Researcher: An arginine on one of the target's helices sits among two glutamates and a phenylalanine from this antibody Fv. The target is a GYD domain-containing protein from an Armatimonadota bacterium.

Target sequence: MPAFVLFTRLPAEAVSDPRGFRATAQRVSAALRQIPGVRWISSYAVLGPHDVVDVFEAPDSETATRVALTLRRLAGVSTETYPAVPWDDFLNLLDQVSEGS

Starting Fv: VH: DVQLQESGPSLVKPSQTLSLTCSVTGDSITGNEQSWIRKFPGNRLEYMGYVDFFGITVYNPSLKSRISITRDTSKNQYYLDLNSVTTEDTATYYCANLKEGYWGQGTLVTVSA VL: DIVLTQSPATLSVTPGNSVSLSCRASQSVENYLHWYQQKSHESPRLLIKYASELESGIPSRFSGSGSGTDFTLSINSVETEDFGMYFCQQEDEFPFTFGGGTKLEIK

Backbone model:
């Protein structure tokens, strides 16, 4: 199933209330739970121009868009979403290309 | 194959804490829900609570401050602590992922003096 | 909490006959209703998800129907391995809840 990497930028006030942050996160996960085909892989708080990196699987780009819109609507965040290839699949593709020579 | 396996004591005294471990193989607990369900004598099932895929806990209000569900992603395990147990907490305890339909085999825990 | 009422509590059937098991919810759960089978000394086994979707590896003699508050699990031509307990479970509103079960037994 296709993988996606989702970068999120939190609004400045998002972490000022830890209970409010957790409540918003629970509302997001409950809504995402209702989207057919979504499987969450990992979430990281990151250092850099974005604040969160999430990795998830979804059957197509329409479903991945529903994930991003859900986050934007419920959490008030900005998002960037990229289709991704798992590292082992990438290595298999390299092997196929080298055999073609 | 995904496999869930409960472990912990089969006998707990009233007022103590019941502590159980769920060991998961064949899939990562990250990206999945980690839940605990119990079956009372008489076949009544109760959904106790879960950890969502963000790591946020959601508990059945009937259990409120008595329940704690935690996880250790490096061991691919998650845990149930149920405080201040009574004989009414005697049940078979299952770890499960209901969204995917996976259940452990269940472990009977008896609470008696 | 959403209450799921299963009927009948016990259903006796001769193998080869067909049966239907009922699950009624106290409020609409849309299609977020699942069916489980549990045999003696085994864990629950998912049969039907989202009211009517047959789980992979489950025999096609099992089917589910309904939406909202009224749901039915049907078993066409019951086989001896089908005897045991059947539970419905809702996933619409937390806390998620189970029905009291229907025991399917040999007549």
């Amino acid at each position: 199933m296709p993988a996606f990497v989702l970068f999120t930028r939190l609004p400045a006030e998002a972490v000022s209330d830890p209970r409010g942050f957790r409540a918003t996160a629970q509302r997001v996960s409950a809504a995402l739970r209702q989207i057919p085909g979504v499987r969450w892989i990992s979430s990281y708080a990151v250092l850099g121009p974005h604040d969160v990196v999430d990795v998830f699987e979804a059957p197509d780009s329409e479903t991945a868009t529903r994930v991003a819109l859900t986050l934007r609507r419920l959490a008030g965040v900005s998002t960037e979403t990229y289709p991704a290839v798992p590292w082992d699949d990438f290595l298999n593709l390299l092997d196929q290309v080298s055999e073609g020579s | 194959d995904v496999q869930l396996q409960e472990s912990g004591p089969s006998l707990v005294k009233p007022s103590q804490t019941l502590s159980l471990t769920c060991s998961v193989t064949g899939d990562s607990i990250t990206g999945n829900e980690q839940s605990w369900i119990r079956k009372f004598p008489g076949n009544r099932l109760e959904y106790m609570g879960y950890v969502d895929f963000f790591g946020i806990t959601v508990y059945n209000p009937s259990l409120k401050s008595r329940i704690s569900i935690t996880r250790d992603t490096s061991k691919n395990q998650y845990y149930l602590d149920l405080n201040s147990v009574t004989t009414e907490d005697t049940a078979t305890y299952y770890c499960a992922n209901l969204k995917e339909g996976y259940w452990g085999q269940g472990t009977l825990v008896t609470v008696s003096a | 909490d959403i209450v799921l009422t299963q009927s009948p509590a016990t259903l006796s059937v001769t193998p080869g006959n067909s049966v239907s098991l009922s699950c009624r919810a106290s409020q609409s759960v849309e299609n977020y209703l699942h069916w489980y089978q549990q045999k003696s000394h085994e864990s629950p086994r998912l049969l039907i998800k989202y009211a009517s979707e047959l789980e992979s590896g489950i025999p096609s003699r099992f089917s589910g129907s309904g939406s909202g508050t009224d749901f039915t699990l049907s078993i066409n031509s019951v086989e001896t391995e089908d005897f045991g307990m059947y539970f419905c479970q809702q996933e619409d509103e937390f806390p998620f809840t189970f029905g009291g079960g229907t025991k399917l037994e040999i007549k």

Modeller: That is Arg33. Numbering is sequential along each chain; antibody residues are marked VH or VL, and the rest are the target's. Every structure and outcome here is computed, with no binding measurements behind it.

Researcher: VH Asn32 has no steady contact, and VL Phe96 rests against Arg33. With VH N32T and VL F96L, which way would binding move?

Modeller: Sharply downward, in the prediction. No reliable pose emerges, and neither substitution can be blamed individually.

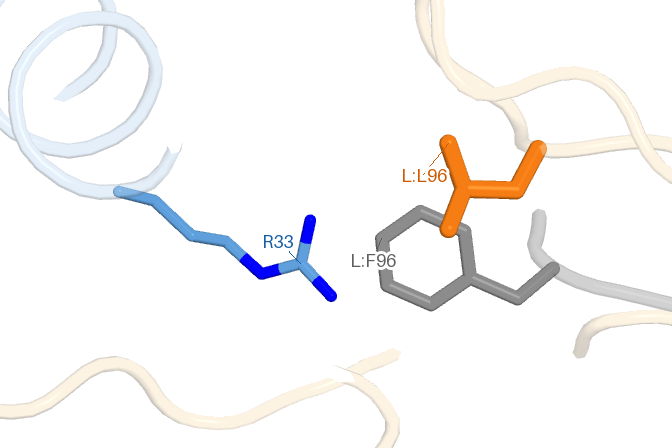
VL F96L beside Arg33, with the old side chain gray, the new one orange and target residues blue. The close-ups each come from a single predicted structure, whose polar contacts are dashed; the text goes by what most predictions agree on, which may be fewer bonds.

Researcher: VL Glu91 forms a salt bridge with Arg33. Is VL E91D a help, a hindrance or neither?

Modeller: A predicted help, making this the parent. Aspartate keeps the bridge, packs against Arg33 and adds a backbone hydrogen bond to Gln34. The shorter side chain probably lets the loop settle closer.

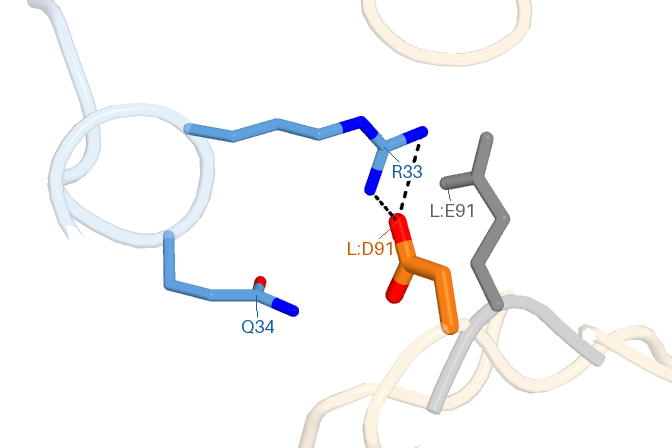
VL E91D with Arg33 and Gln34.

Researcher: VL Asp92 only grazes Gln34. Would skipping VL D92N mean missing a better binder?

Modeller: No, predicted binding is about the same, so the parent stays. Asparagine also grazes Gln34, suggesting the charge matters little.

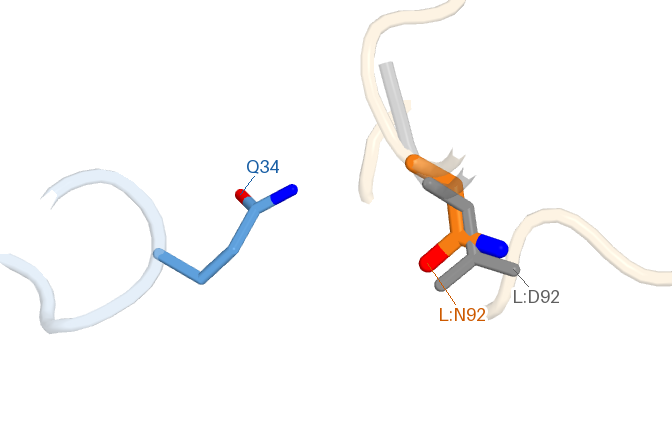
VL D92N beside Gln34.

Researcher: VH Thr30 brushes Ile41 and Ser42. How does binding shift, if at all, with VH T30S?

Modeller: It hardly shifts in the model. Serine brushes Trp40 and Ile41, and the missing methyl seems dispensable in this parent.

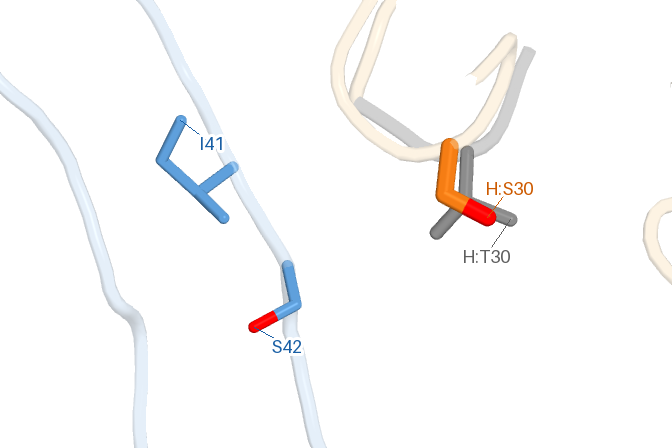
VH T30S with Ile41 and Ser42.

Researcher: VH Tyr50 skims Gln26, while VH Phe53 lies against Ser29, Leu32 and Trp40. VH Y50R with VH F53R: tighter, looser or the same?

Modeller: Predicted to be far looser, with no dependable pose. Positive charge plausibly suits a greasy patch near Arg33 poorly, though the two changes aren't separated.

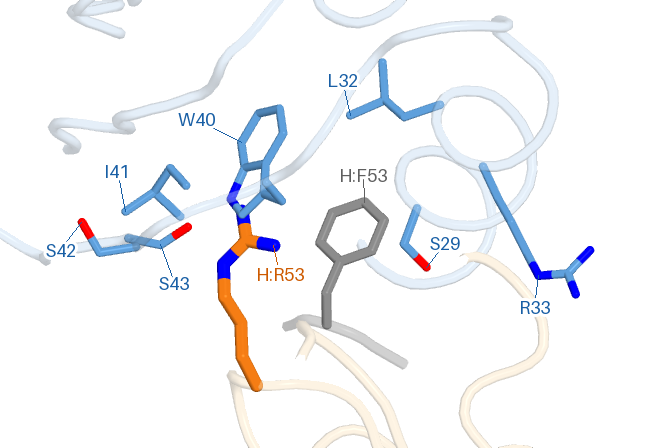
VH F53R laid onto the parent's pose, near Ser29, Leu32, Arg33 and Trp40.

Researcher: Suppose VL Phe96, against Arg33, changes through VL F96Y. Where does binding go?

Modeller: Probably nowhere; the prediction stays flat. Tyrosine still packs on Arg33, though VH Ile56 loses Gln26. Either ring seems to serve.

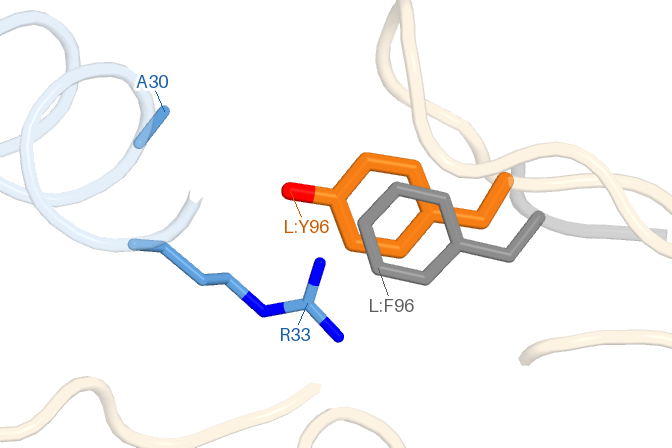
VL F96Y with Ala30 and Arg33.

Researcher: VH Asp27 pairs with Arg39, and VH Phe53 covers Ser29, Leu32 and Trp40. Your verdict on VH D27F with VH F53Y?

Modeller: A large predicted hindrance, leaving no trustworthy pose. Removing a salt bridge or burying a hydroxyl could each be responsible.

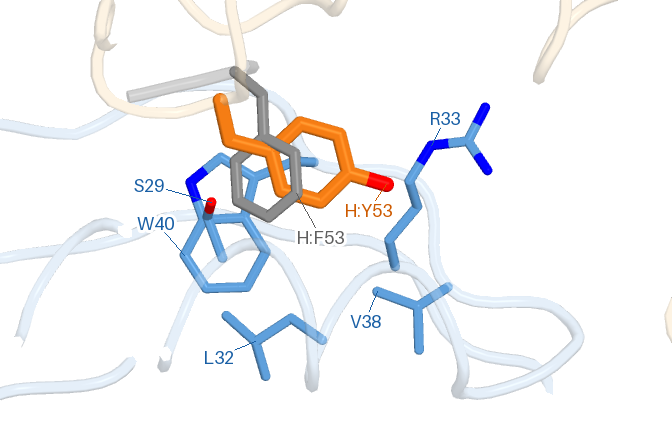
VH F53Y among Ser29, Leu32, Arg33, Val38 and Trp40.

Researcher: VL Tyr32 packs on Gln34, and VL Asp91 holds Arg33 and Gln34. Can I pass over VL Y32G with VL D91E?

Modeller: Yes, predicted binding falls steeply and the pose becomes uncertain. The starting design docks with that glutamate, so losing the ring probably adds to the cost of reverting.

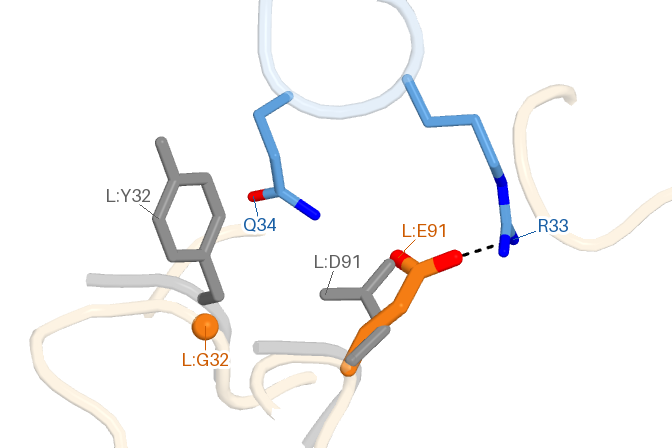
VL D91E and VL Y32G with Arg33 and Gln34.

Researcher: VL Tyr50 has no steady contact, and VL Asp92 grazes Gln34. Does binding shift with VL Y50V and VL D92F?

Modeller: It shifts downward in the model. Valine finds no steady partner and phenylalanine merely grazes Gln34, so the contacts don't explain the decline.

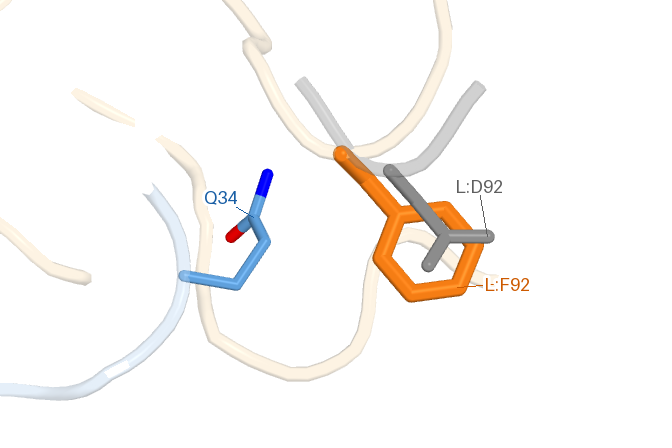
VL D92F beside Gln34.

Researcher: VH Gly31 lightly touches Trp40 and Ile41, as VL Asp92 does Gln34. VH G31V with VL D92N: tighter, looser or the same?

Modeller: Tighter, by prediction, and both carry forward. VH Val31 packs on Arg39 and Ile41. VH Thr30 gains a hydrogen bond to Ile41's backbone, while VH Asn32 meets Arg39 and pairs backbone to backbone with Trp40. VH Ile56 loses Arg22, and VH Val58 loosens from Gln26.

VL Asn92 still just grazes Gln34 and was neutral alone, so valine probably deserves the credit, seating CDR-H1 along the target's strand.

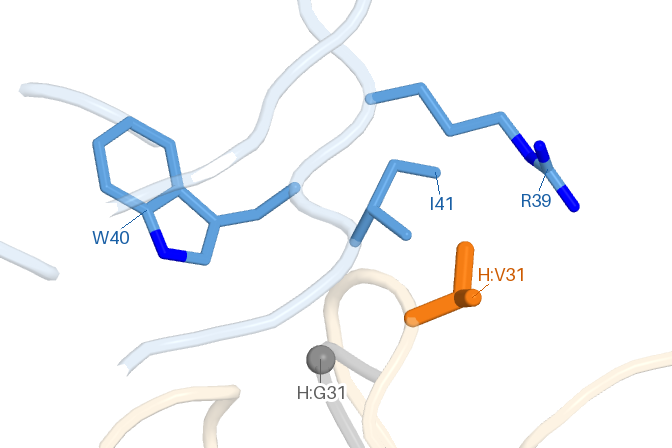
VH G31V with Arg39, Trp40 and Ile41.

Researcher: VL Tyr32 now packs on Gln34 and hydrogen-bonds to its backbone. Which way would VL Y32Q move binding?

Modeller: Downward, the model suggests. Glutamine scarcely reaches Gln34; being polar apparently cannot replace a broad ring with a well-placed hydroxyl.

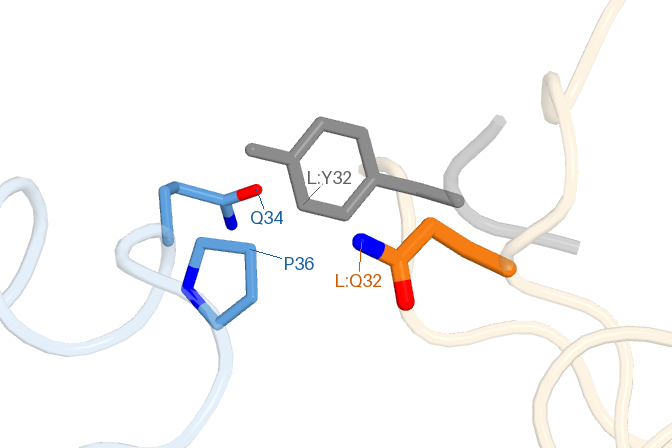
VL Y32Q with Gln34 and Pro36.

Researcher: VH Asp52 hydrogen-bonds to Ser29. Does VH D52P help or hinder?

Modeller: It is predicted to hinder. Proline cannot supply that bond and only brushes Ser29. VH Tyr50 gains Arg33, and VH Phe53 gains Ile41 and Ser42, but VH Asp27 and Val31 lose Arg39, and VH Thr30 loses Ile41. The heavy-chain loops appear to shift at CDR-H1's expense.

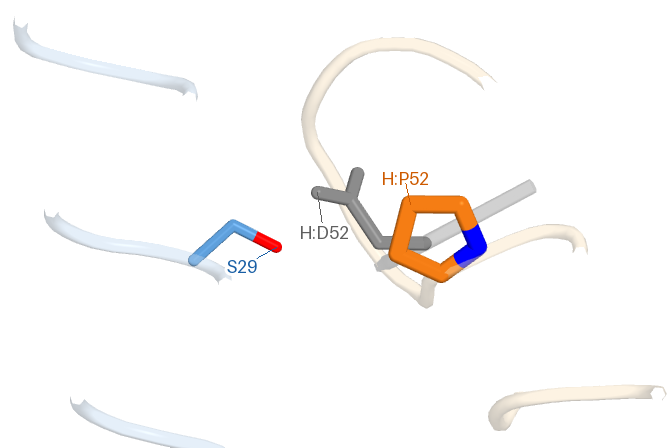
VH D52P beside Ser29.

Researcher: VH Phe53 spans Ser29, Leu32 and Trp40, and VL Tyr50 now rests on Pro36. Would I miss anything by omitting VH F53L with VL Y50F?

Modeller: No, computed binding drops heavily. Leucine keeps only Trp40, and VL Phe50 has no steady contact. VH Thr30 and Val31 bond to Trp40's backbone and VH Val58 regains Gln26, but VH Val31 loses Ile41 and VH Asn32 loses Arg39 and its backbone pairing. Reduced packing from either substitution could be the cause.

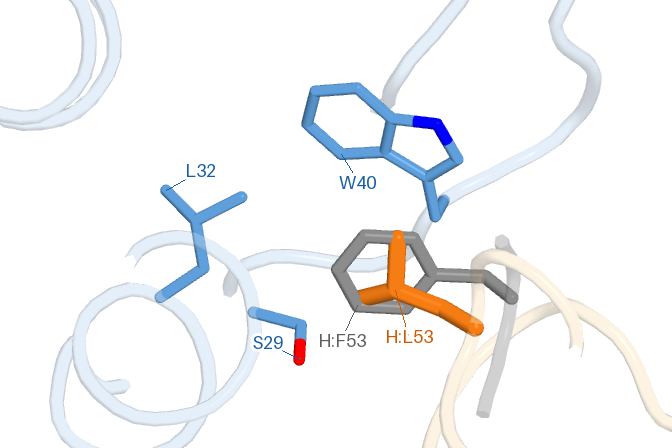
VH F53L with Ser29, Leu32 and Trp40.

Researcher: VH Phe54 sits against Ala25, Val28, Ser29 and Trp40. How does binding shift with VH F54W?

Modeller: Upward in the prediction, giving a new parent. Tryptophan keeps those contacts, reaches Leu32, and hydrogen-bonds to the target's Ser43 and Asp54. The larger ring likely fills the pocket between helix and sheet, while its NH suits the polar residues there.

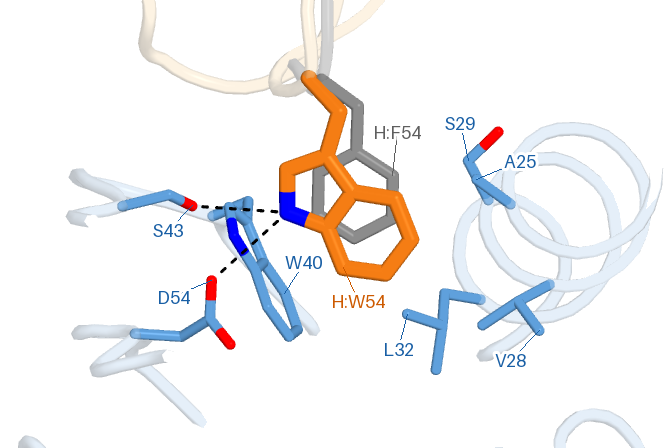
VH F54W with the target's Ala25, Val28, Ser29, Leu32, Trp40, Ser43 and Asp54.

Researcher: VH Asn32 packs on Arg39 and hydrogen-bonds to Trp40's backbone. VH N32R: tighter, looser or the same?

Modeller: Looser, as modelled. Arginine still touches Arg39, but brings like charges together and loses the Trp40 bonds, a plausible double penalty. VH Thr30 also loses Ile41, VH Val31 loses Arg39, and VH Trp54 loses its bond to the target's Asp54.

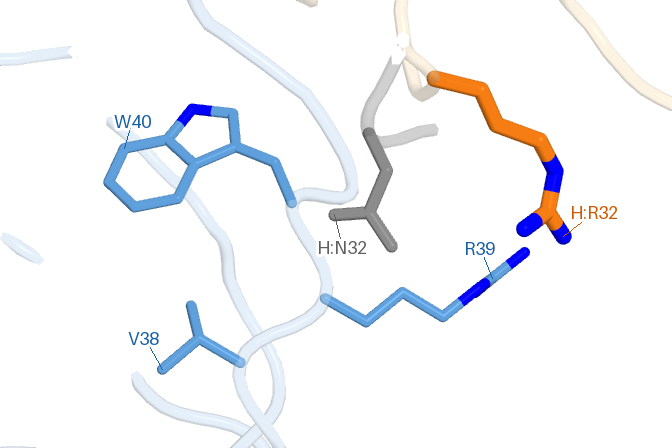
VH N32R with Val38, Arg39 and Trp40.

Researcher: If that same asparagine, against Arg39 and Trp40, changes through VH N32I, where does binding go?

Modeller: Down, by prediction. Isoleucine makes no steady contact. VH Lys99 gains packing on Arg33, but VH Asp27, Thr30 and Val31 all lose contacts with the strand. Since an uncharged replacement also suffers, asparagine's hydrogen bonding probably helps hold the loop in place.

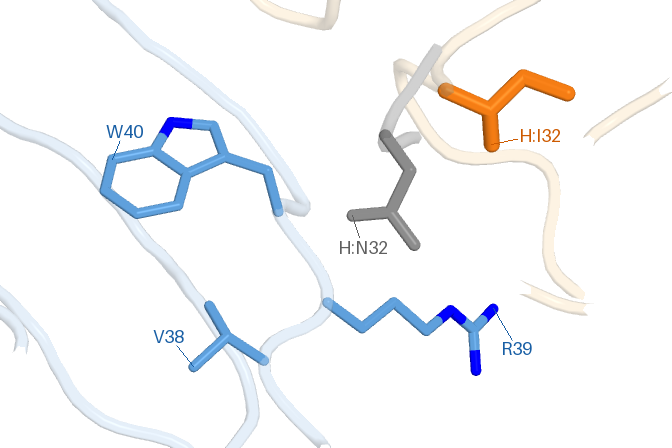
VH N32I with Val38, Arg39 and Trp40.

Researcher: VH Val58 only skims Gln26. Is VH V58N a help or a hindrance?

Modeller: Neither, in the prediction, so valine stays. Asparagine skims Gln26 too, as might be expected at the rim.

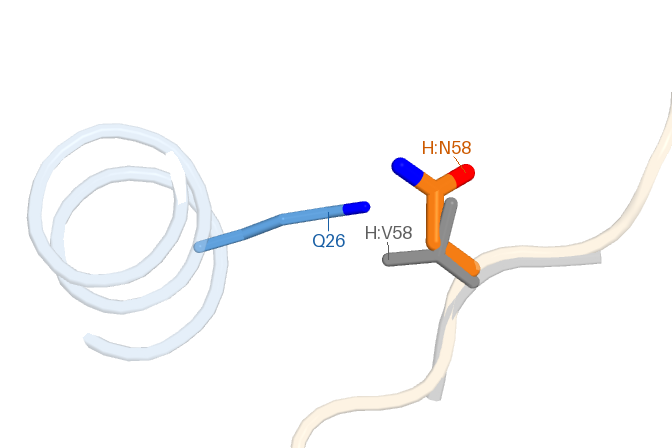
VH V58N beside Gln26.

Researcher: VL Tyr32 still covers Gln34 and bonds to its backbone. Would leaving out VL Y32V cost me a better binder?

Modeller: No, predicted binding declines. Valine has no steady contact, and VH Lys99 loses its bond to Ile35's backbone. As with glutamine, a smaller side chain seems unable to match tyrosine's reach.

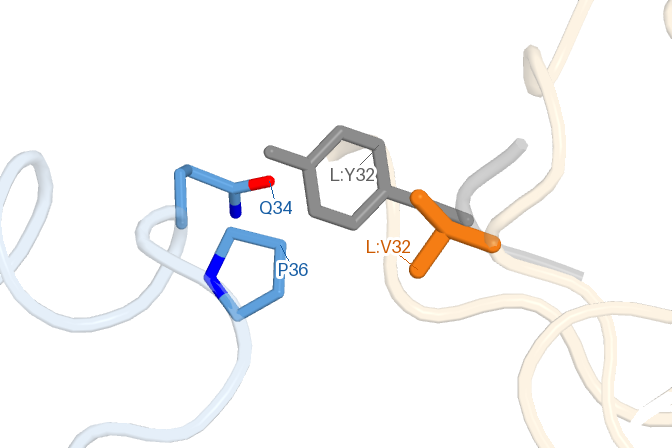
VL Y32V with Gln34 and Pro36.

Researcher: Which design comes out best overall?

Modeller: The one carrying VH G31V, VH F54W, VL E91D and VL D92N. It is predicted to bind far better than the start, with a confidently modelled interface.

Final Fv: VH: DVQLQESGPSLVKPSQTLSLTCSVTGDSITVNEQSWIRKFPGNRLEYMGYVDFWGITVYNPSLKSRISITRDTSKNQYYLDLNSVTTEDTATYYCANLKEGYWGQGTLVTVSA VL: DIVLTQSPATLSVTPGNSVSLSCRASQSVENYLHWYQQKSHESPRLLIKYASELESGIPSRFSGSGSGTDFTLSINSVETEDFGMYFCQQDNEFPFTFGGGTKLEIK

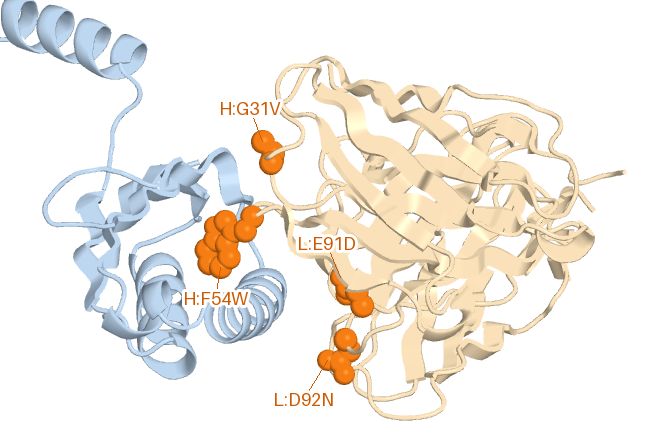
The final complex, with the target pale blue, the Fv pale orange and the side chains that differ from the start as orange spheres.

Researcher: So what does this target want from a binder?

Modeller: The predictions favor aromatic packing between helix and sheet: tryptophan at VH 54, with phenylalanine beside it at VH 53 and VH Asp52 bonded to Ser29. Along the Arg39 to Ile41 strand, they favor valine at VH 31 and a hydrogen-bonding asparagine at VH 32.

Both arginines get acidic partners: VH Glu33 and the short VL Asp91 for Arg33, and VH Asp27 and Glu100 for Arg39. Phenylalanine or tyrosine at VL 96 covers Arg33, while VL Tyr32 holds Gln34, VL Tyr50 rests on Pro36 and VH Lys99 bonds to the nearby backbone.

VH 30, VH 58 and VL 92 tolerate the modest changes tried. The predictions argue against arginine or isoleucine at VH 32, proline at VH 52 and smaller residues at VL 32. Replacing VH Phe53 also looks risky, though that evidence comes only from paired substitutions.